User: What surface does this nanobody cover on its target, a DUF2188 domain-containing protein from Deinococcus?

Target: MDGRHPGHAGQGAAAGMFTITDHRSGRTHTAPDLASARAAIQGAQEATVCDEDGVIRATTRNGIYTPCNEHGFPEKASHAA

Starting nanobody: QVQLQESGGGLVQAGGSLRLSCAASGRTFSIRAVGWFRKAPGKEREFVAAIRLSSGKTYYADSVKGRFAFSRDNAKNTVYLQMNSLKPEDTAVYYCVALEAVPSPYGTREYTFYWGQGTQVTVSS

Structure prediction before any mutation:
């Protein structure tokens, strides 16, 4: 039986493994690149993307998506206007 | 549940030093990291520095590396940013931000950012 390998998306890229955690269910899974991991949480109410070093690269809280820089802080500072 | 208060900003001559403070109150034991951002007139907000509290590991923007350094006083729930060799281009409102890890009902760790109100740093020529 020839099974396909859907995980080949990360082949040859500067890919790491990103952990996606859904805090509404407690479920975790992985993605091979940052863009895929970030996309996976943009519809979530409570979720986190971490890289292999445990650095937070995105969060969703109350449905609000926040991408995070390589140091685990928001890519832009948000303030109530 | 976490409130942040920046202090230590002010007016200083080029080449001088200032120490910024970020004092946390509320449920501070769950704070995992503290960072600093700055906003200068006519520029986008930019990352300045961060510290991971459990490991003490620090990160600095290239523009401040070697001039800025973290320290902390755990008894006061305060993180300090020592700013040396200040330049006019360091003039900005500096904001601290804290990363809190909060337990979810499902046994995972949710992450929340808390922002301070900002402190003005002005470096004269």
């Amino acid at each position: 039986m020839d099974g396909r390998h859907p995980g080949h998306a990360g082949q040859g890229a500067a890919a790491g493994m990103f952990t996606i955690t859904d805090h509404r269910s407690g479920r975790t899974h992985t993605a091979p690149d940052l863009a895929s991991a970030r996309a996976a949480i943009q519809g979530a109410q409570e979720a986190t993307v971490c890289d292999e070093d445990g650095v937070i690269r995105a969060t969703t809280r109350n449905g609000i998506y926040t991408p995070c820089n390589e140091h685990g802080f928001p890519e832009k500072a948000s303030h109530a206007a | 549940q976490v409130q942040l208060q920046e202090s230590g900003g002010g007016l200083v001559q080029a080449g001088g030093s200032l120490r910024l403070s970020c004092a946390a109150s509320g449920r501070t034991f769950s704070i995992r990291a503290v960072g600093w951002f700055r906003k200068a007139p006519g520029k986008e907000r930019e990352f300045v520095a961060a510290i991971r509290l459990s490991s003490g590991k620090t990160y600095y923007a290239d523009s401040v590396k070697g001039r800025f350094a973290f320290s902390r006083d755990n008894a006061k729930n305060t993180v300090y940013l020592q700013m040396n060799s200040l330049k006019p281009e360091d003039t900005a409102v500096y904001y601290c931000v804290a990363l809190e890890a909060v337990p979810s009902p499902y046994g995972t760790r949710e992450y929340t950012f808390y922002w301070g109100q900002g402190t003005q740093v002005t470096v004269s020529s």

Advisor: Its CDR3 loop reaches from the target's H23 to G26 stretch across T48, I56 and R61. The target's H71 to P74 loop rests against residues from the framework and all three CDRs. Numbering is sequential along each chain, with no antibody scheme. All structures and outcomes here come from comparing computed models, and none is measured.

User: What do R52M, Y106T and R109P do in the first round?

Advisor: They rank lower than the start, which is kept. In CDR3, Y106 lies against target R24, S25 and G26, and the backbone of R109 hydrogen-bonds to target H23. R52, in CDR2, only grazes target V55. The variant has no reliable pose, but threonine may cover less surface and proline may distort the backbone.

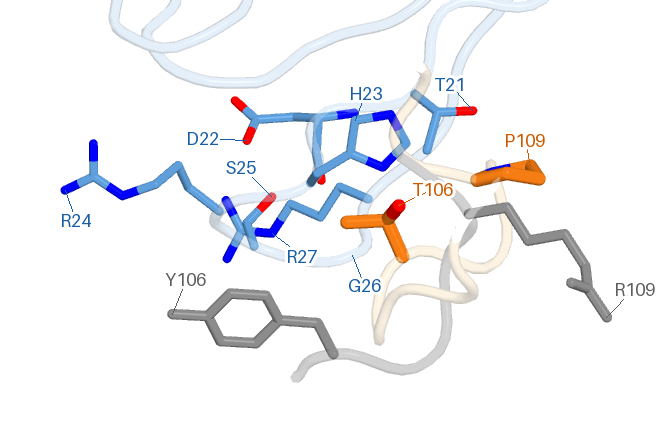
Y106T and R109P are laid onto the earlier pose near target H23 to G26, with old side chains gray, new ones orange and target residues blue. Dashes in these pictures mark polar contacts in a single prediction; the text goes by what most predictions agree on, which may be fewer bonds.

User: What about E110L, in CDR3?

Advisor: Predicted affinity is far higher, making this the best design so far. The glutamate touches target H23 and forms a salt bridge with R61, but sits near the target's negative E46. Leucine keeps the H23 contact and gives up the charge. Removing the repulsion, and perhaps the cost of burying a charge, seems to outweigh the lost salt bridge.

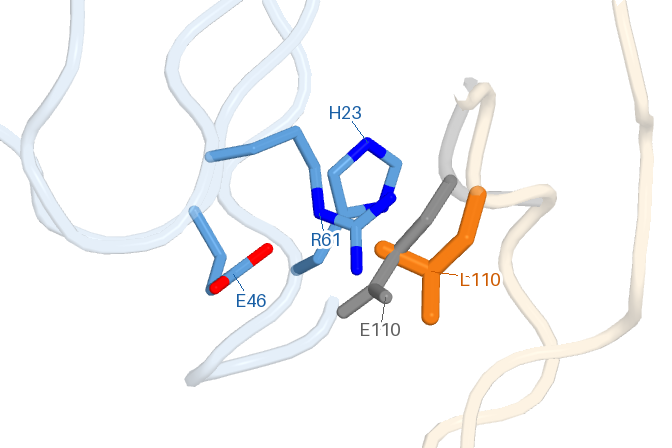
E110L is shown with target H23, E46 and R61.

User: With L110 carried forward, how do G35E, Y106M and G107D fare?

Advisor: They rank far lower. Binder G35 lightly brushes target F73, Y106 covers target R24 to G26, and G107 has no steady partner. The new contacts are uncertain, though glutamate might crowd F73, and losing a glycine might restrict CDR3.

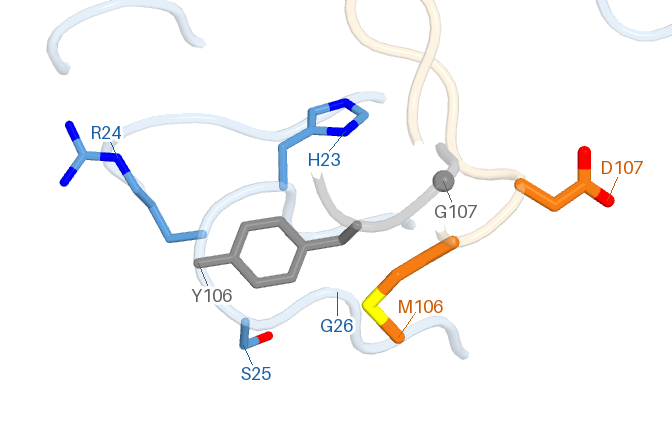
Y106M and G107D appear beside target H23 to G26.

User: And R52D, L110F and T112R?

Advisor: These are predicted to destabilize the complex greatly. In the best design so far, R52 hydrogen-bonds to the backbone of target H71, L110 meets target H23, and T112 hydrogen-bonds to target R61. No dependable arrangement emerges for the variant. An arginine next to R61 could be repelled, but its effect is not isolated.

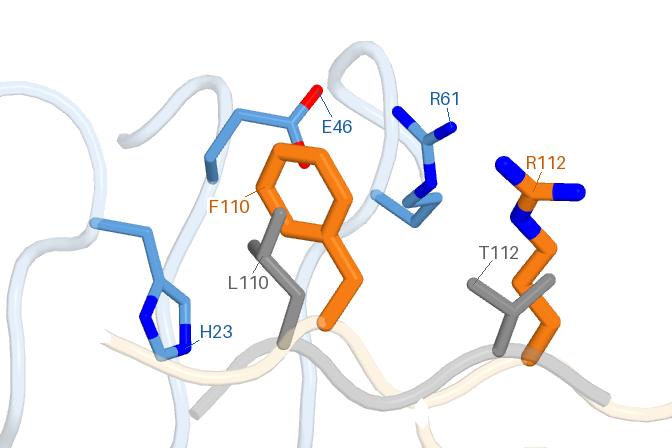
L110F and T112R are shown near target H23, E46 and R61.

User: What happens with R52Y, R109L and F113V?

Advisor: The design ranks far lower. F113, in CDR3, nestles among target C68, G72, F73 and P74, whereas binder R109 makes only glancing contacts. Valine probably underfills that site, and tyrosine may forfeit R52's hydrogen bond, but the model cannot place the variant with confidence.

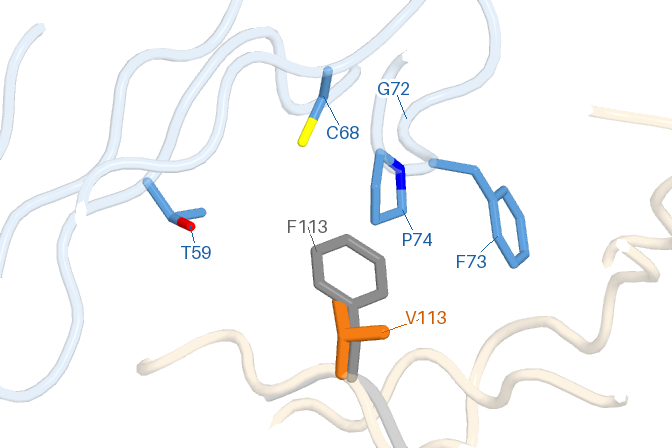
F113V is drawn with target C68, G72, F73 and P74.

User: How about L99E, T112F and F113Y?

Advisor: Predicted affinity is much lower, and the pose is unresolved. L99, in CDR3, leans on target I56, a nonpolar neighbor that likely suits glutamate poorly. Phenylalanine lacks T112's hydroxyl for bonding to target R61, and tyrosine adds a polar group at the F113 site. Any of these could contribute.

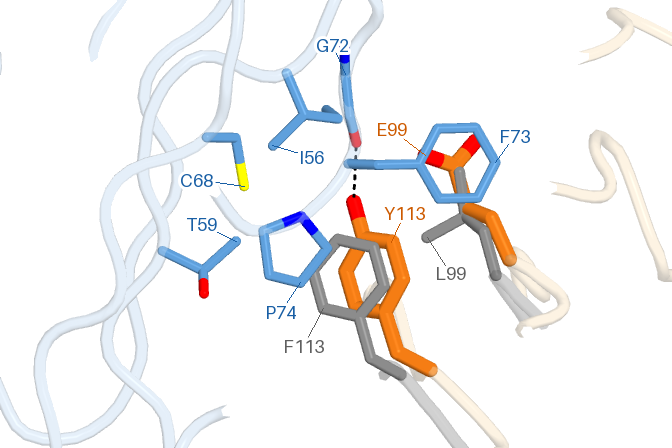
F113Y and L99E appear with target I56, C68, F73 and P74.

User: What does A33G, in CDR1, do alone?

Advisor: The ranking is about unchanged, so the mutation is not kept. Alanine's methyl group rests on target F73, which glycine hardly reaches. Binder L99 gains contact with that ring, perhaps compensating.

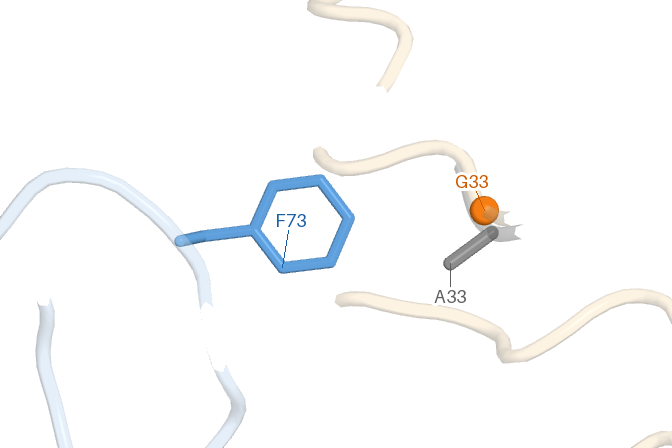
A33G is shown beside target F73.

User: And a round with L110I, Y111D and F113A?

Advisor: It ranks far lower. Binder Y111 lies over target T48 and I56, while its backbone hydrogen-bonds to R61. Removing both its ring and that of F113 plausibly strips away much of the nonpolar contact. Without a trustworthy pose, isoleucine's fit against target H23 is unknown.

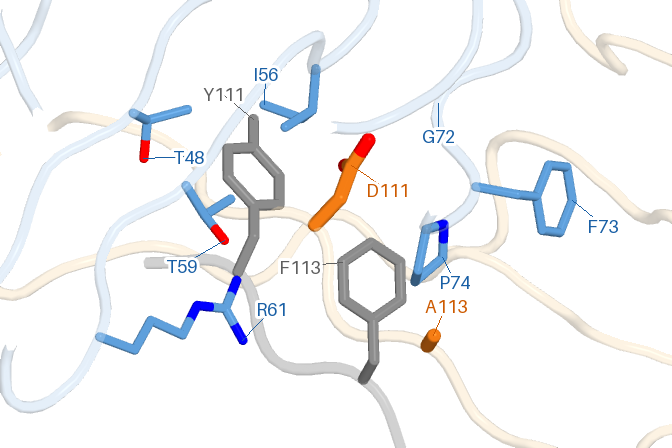
Y111D and F113A are drawn near target T48, I56, R61 and F73.

User: What about F113Y by itself?

Advisor: It is predicted to destabilize the complex strongly. Tyrosine keeps the contacts with target C68, G72, F73 and P74, and adds a hydrogen bond to the G72 backbone, so the contacts do not explain the drop. Burying the hydroxyl may cost more than the bond returns.

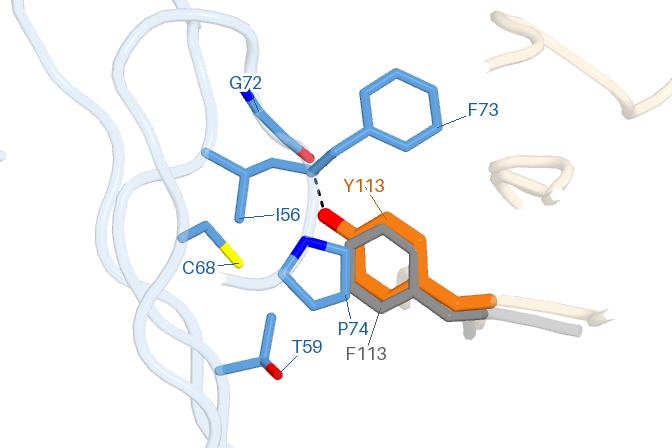
F113Y appears among target C68, G72, F73 and P74.

User: How do G107L, L110Y and Y111W compare?

Advisor: They rank far below the best design so far. All three enlarge CDR3 residues, including those facing target H23, T48 and I56. The loop may not accommodate the bulk, although its new placement is too uncertain to tell.

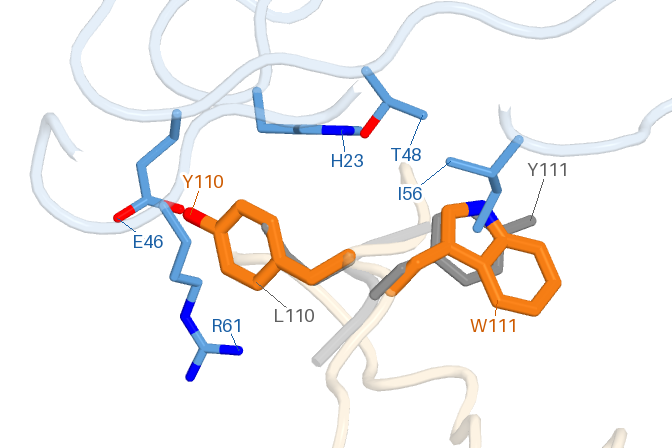
Y111W and L110Y are shown with target H23, T48, I56 and R61.

User: What comes of Y59A, L99W and F113W?

Advisor: Predicted affinity is far lower. In CDR2, A59 still touches target H71. Binder W99 trades target I56 for V55, G72 and F73, and bonds to the H71 backbone. Binder W113 extends to target I56 and T59, and bonds to the G72 backbone.

Elsewhere, binder R52 swaps its bond to target H71 for one to the E70 backbone and a salt bridge with D53. Binder F37 loses target P74, and Y106 loses target S25. The large rings may be forcing a poorer overall fit despite the new contacts.

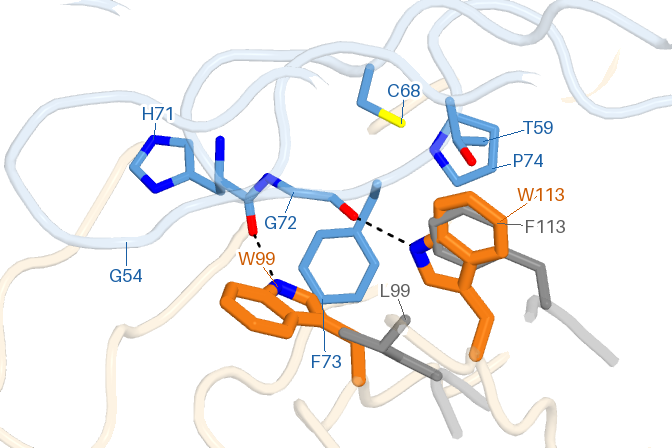
F113W and L99W are drawn with target T59, C68 and H71 to P74.

User: And L99S, T108S and F113Y?

Advisor: This set ranks far lower, with no credible pose. Serine may fall short of target I56, which L99 reaches. Binder T108 touches target T21 and G26 and hydrogen-bonds to H23, and serine there keeps the hydroxyl but loses a methyl. Since F113Y alone causes a large drop, the serines cannot be judged.

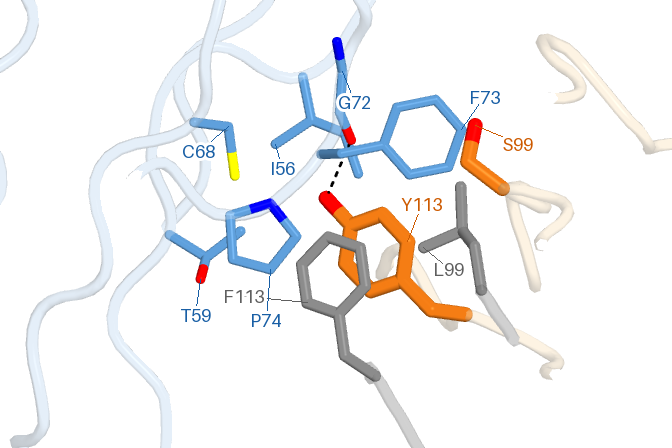
F113Y and L99S appear near target I56, C68, F73 and P74.

User: What do A33G, Y106K and R109E do together?

Advisor: They are predicted to stabilize the complex, and all three join L110 in the best design so far. K106 lies along target R24, S25 and G26, as tyrosine does, and E109, like arginine, only skims target H23 and T48. G33 again eases off target F73 as L99 gains it, while R52 loses its bond to target H71. These contacts offer no clear cause. A33G is neutral alone, which hints at the CDR3 pair, but neither mutation is isolated.

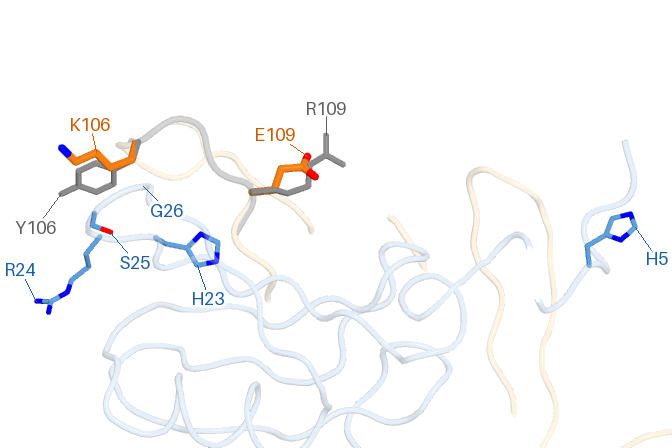
Y106K and R109E are shown with target H5 and H23 to G26.

User: On that design, what does Y59F do?

Advisor: Predicted affinity stays about level, and tyrosine is retained. Either ring sits against target H71, suggesting that the hydroxyl adds little. The backbone of binder E109 gains a hydrogen bond to target H23, without evident benefit.

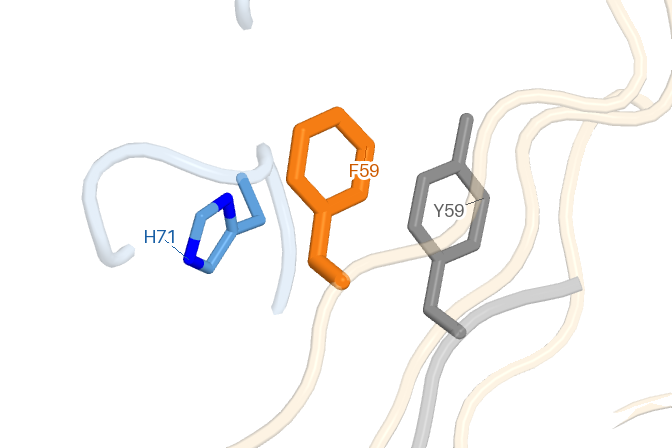
Y59F is drawn beside target H71.

User: How about G33N, K106S and E109R?

Advisor: The result ranks far lower. N33 makes fuller contact with target F73, but L99 loses that ring and F37 loses target P74. S106 replaces lysine's contact along target R24 to G26 with a hydrogen bond to the H23 backbone, and binder R109 remains peripheral. Lost packing in either area could be responsible.

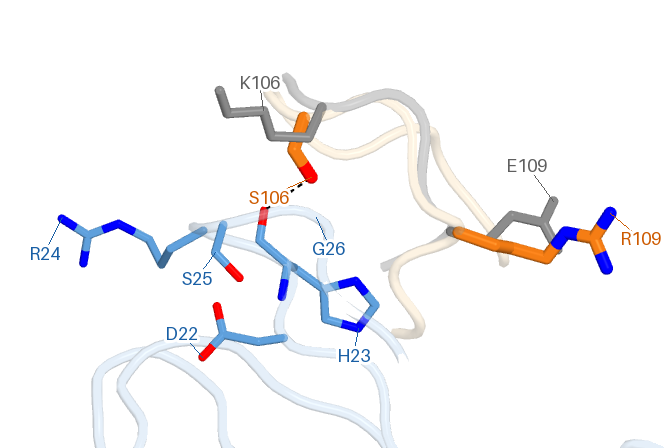
K106S and E109R appear near target D22 to G26.

User: And G33Q, R52L and F113D?

Advisor: They are predicted to destabilize the complex severely and are not kept. Binder G33 and R52 make only faint contacts, while F113 sits against target C68, F73 and P74. A charge in that nonpolar site is a likely liability, though no firm pose is available to support this.

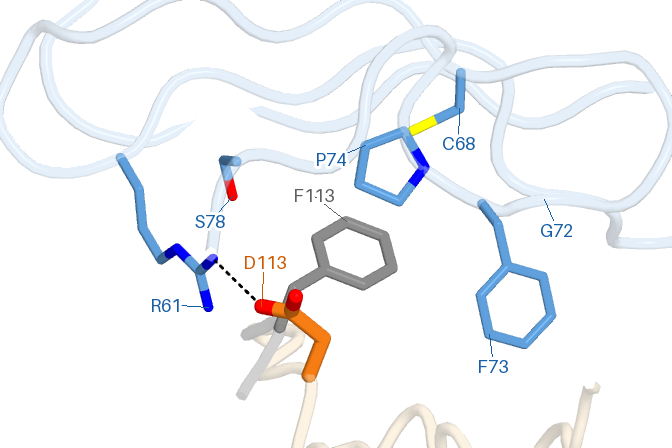
F113D is shown with target C68, F73 and P74.

User: Which design is best overall?

Advisor: The one carrying A33G, Y106K, R109E and E110L ranks far higher than the start, with a moderately confident predicted interface.

Its sequence is: QVQLQESGGGLVQAGGSLRLSCAASGRTFSIRGVGWFRKAPGKEREFVAAIRLSSGKTYYADSVKGRFAFSRDNAKNTVYLQMNSLKPEDTAVYYCVALEAVPSPKGTELYTFYWGQGTQVTVSS

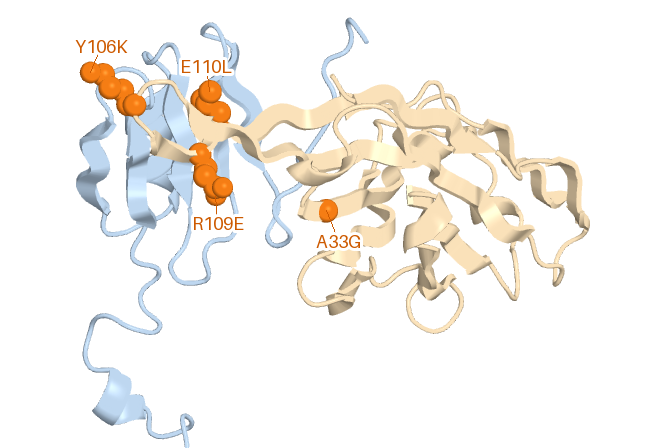
The whole final complex is shown with the target pale blue, the binder pale orange and the side chains that differ from the start as orange spheres.

User: What does this target want from a binder?

Advisor: The predictions most clearly favor leucine over glutamate at binder position 110, near target H23 and E46, and phenylalanine over tyrosine at 113, against target C68, F73 and P74. Nonpolar binder residues F37, A50, V97 and W115 also surround that loop, and either tyrosine or phenylalanine serves at binder position 59.

Less directly, since these positions change only in combinations, the predictions favor keeping L99 and Y111 over target I56, threonines at 108 and 112 for hydrogen bonds to target H23 and R61, and lysine or tyrosine at 106 to span target R24 to G26. They argue against putting charges on the nonpolar patch, or shrinking or enlarging the rings at 111 and 113. An added hydrogen bond does not by itself mean higher predicted affinity.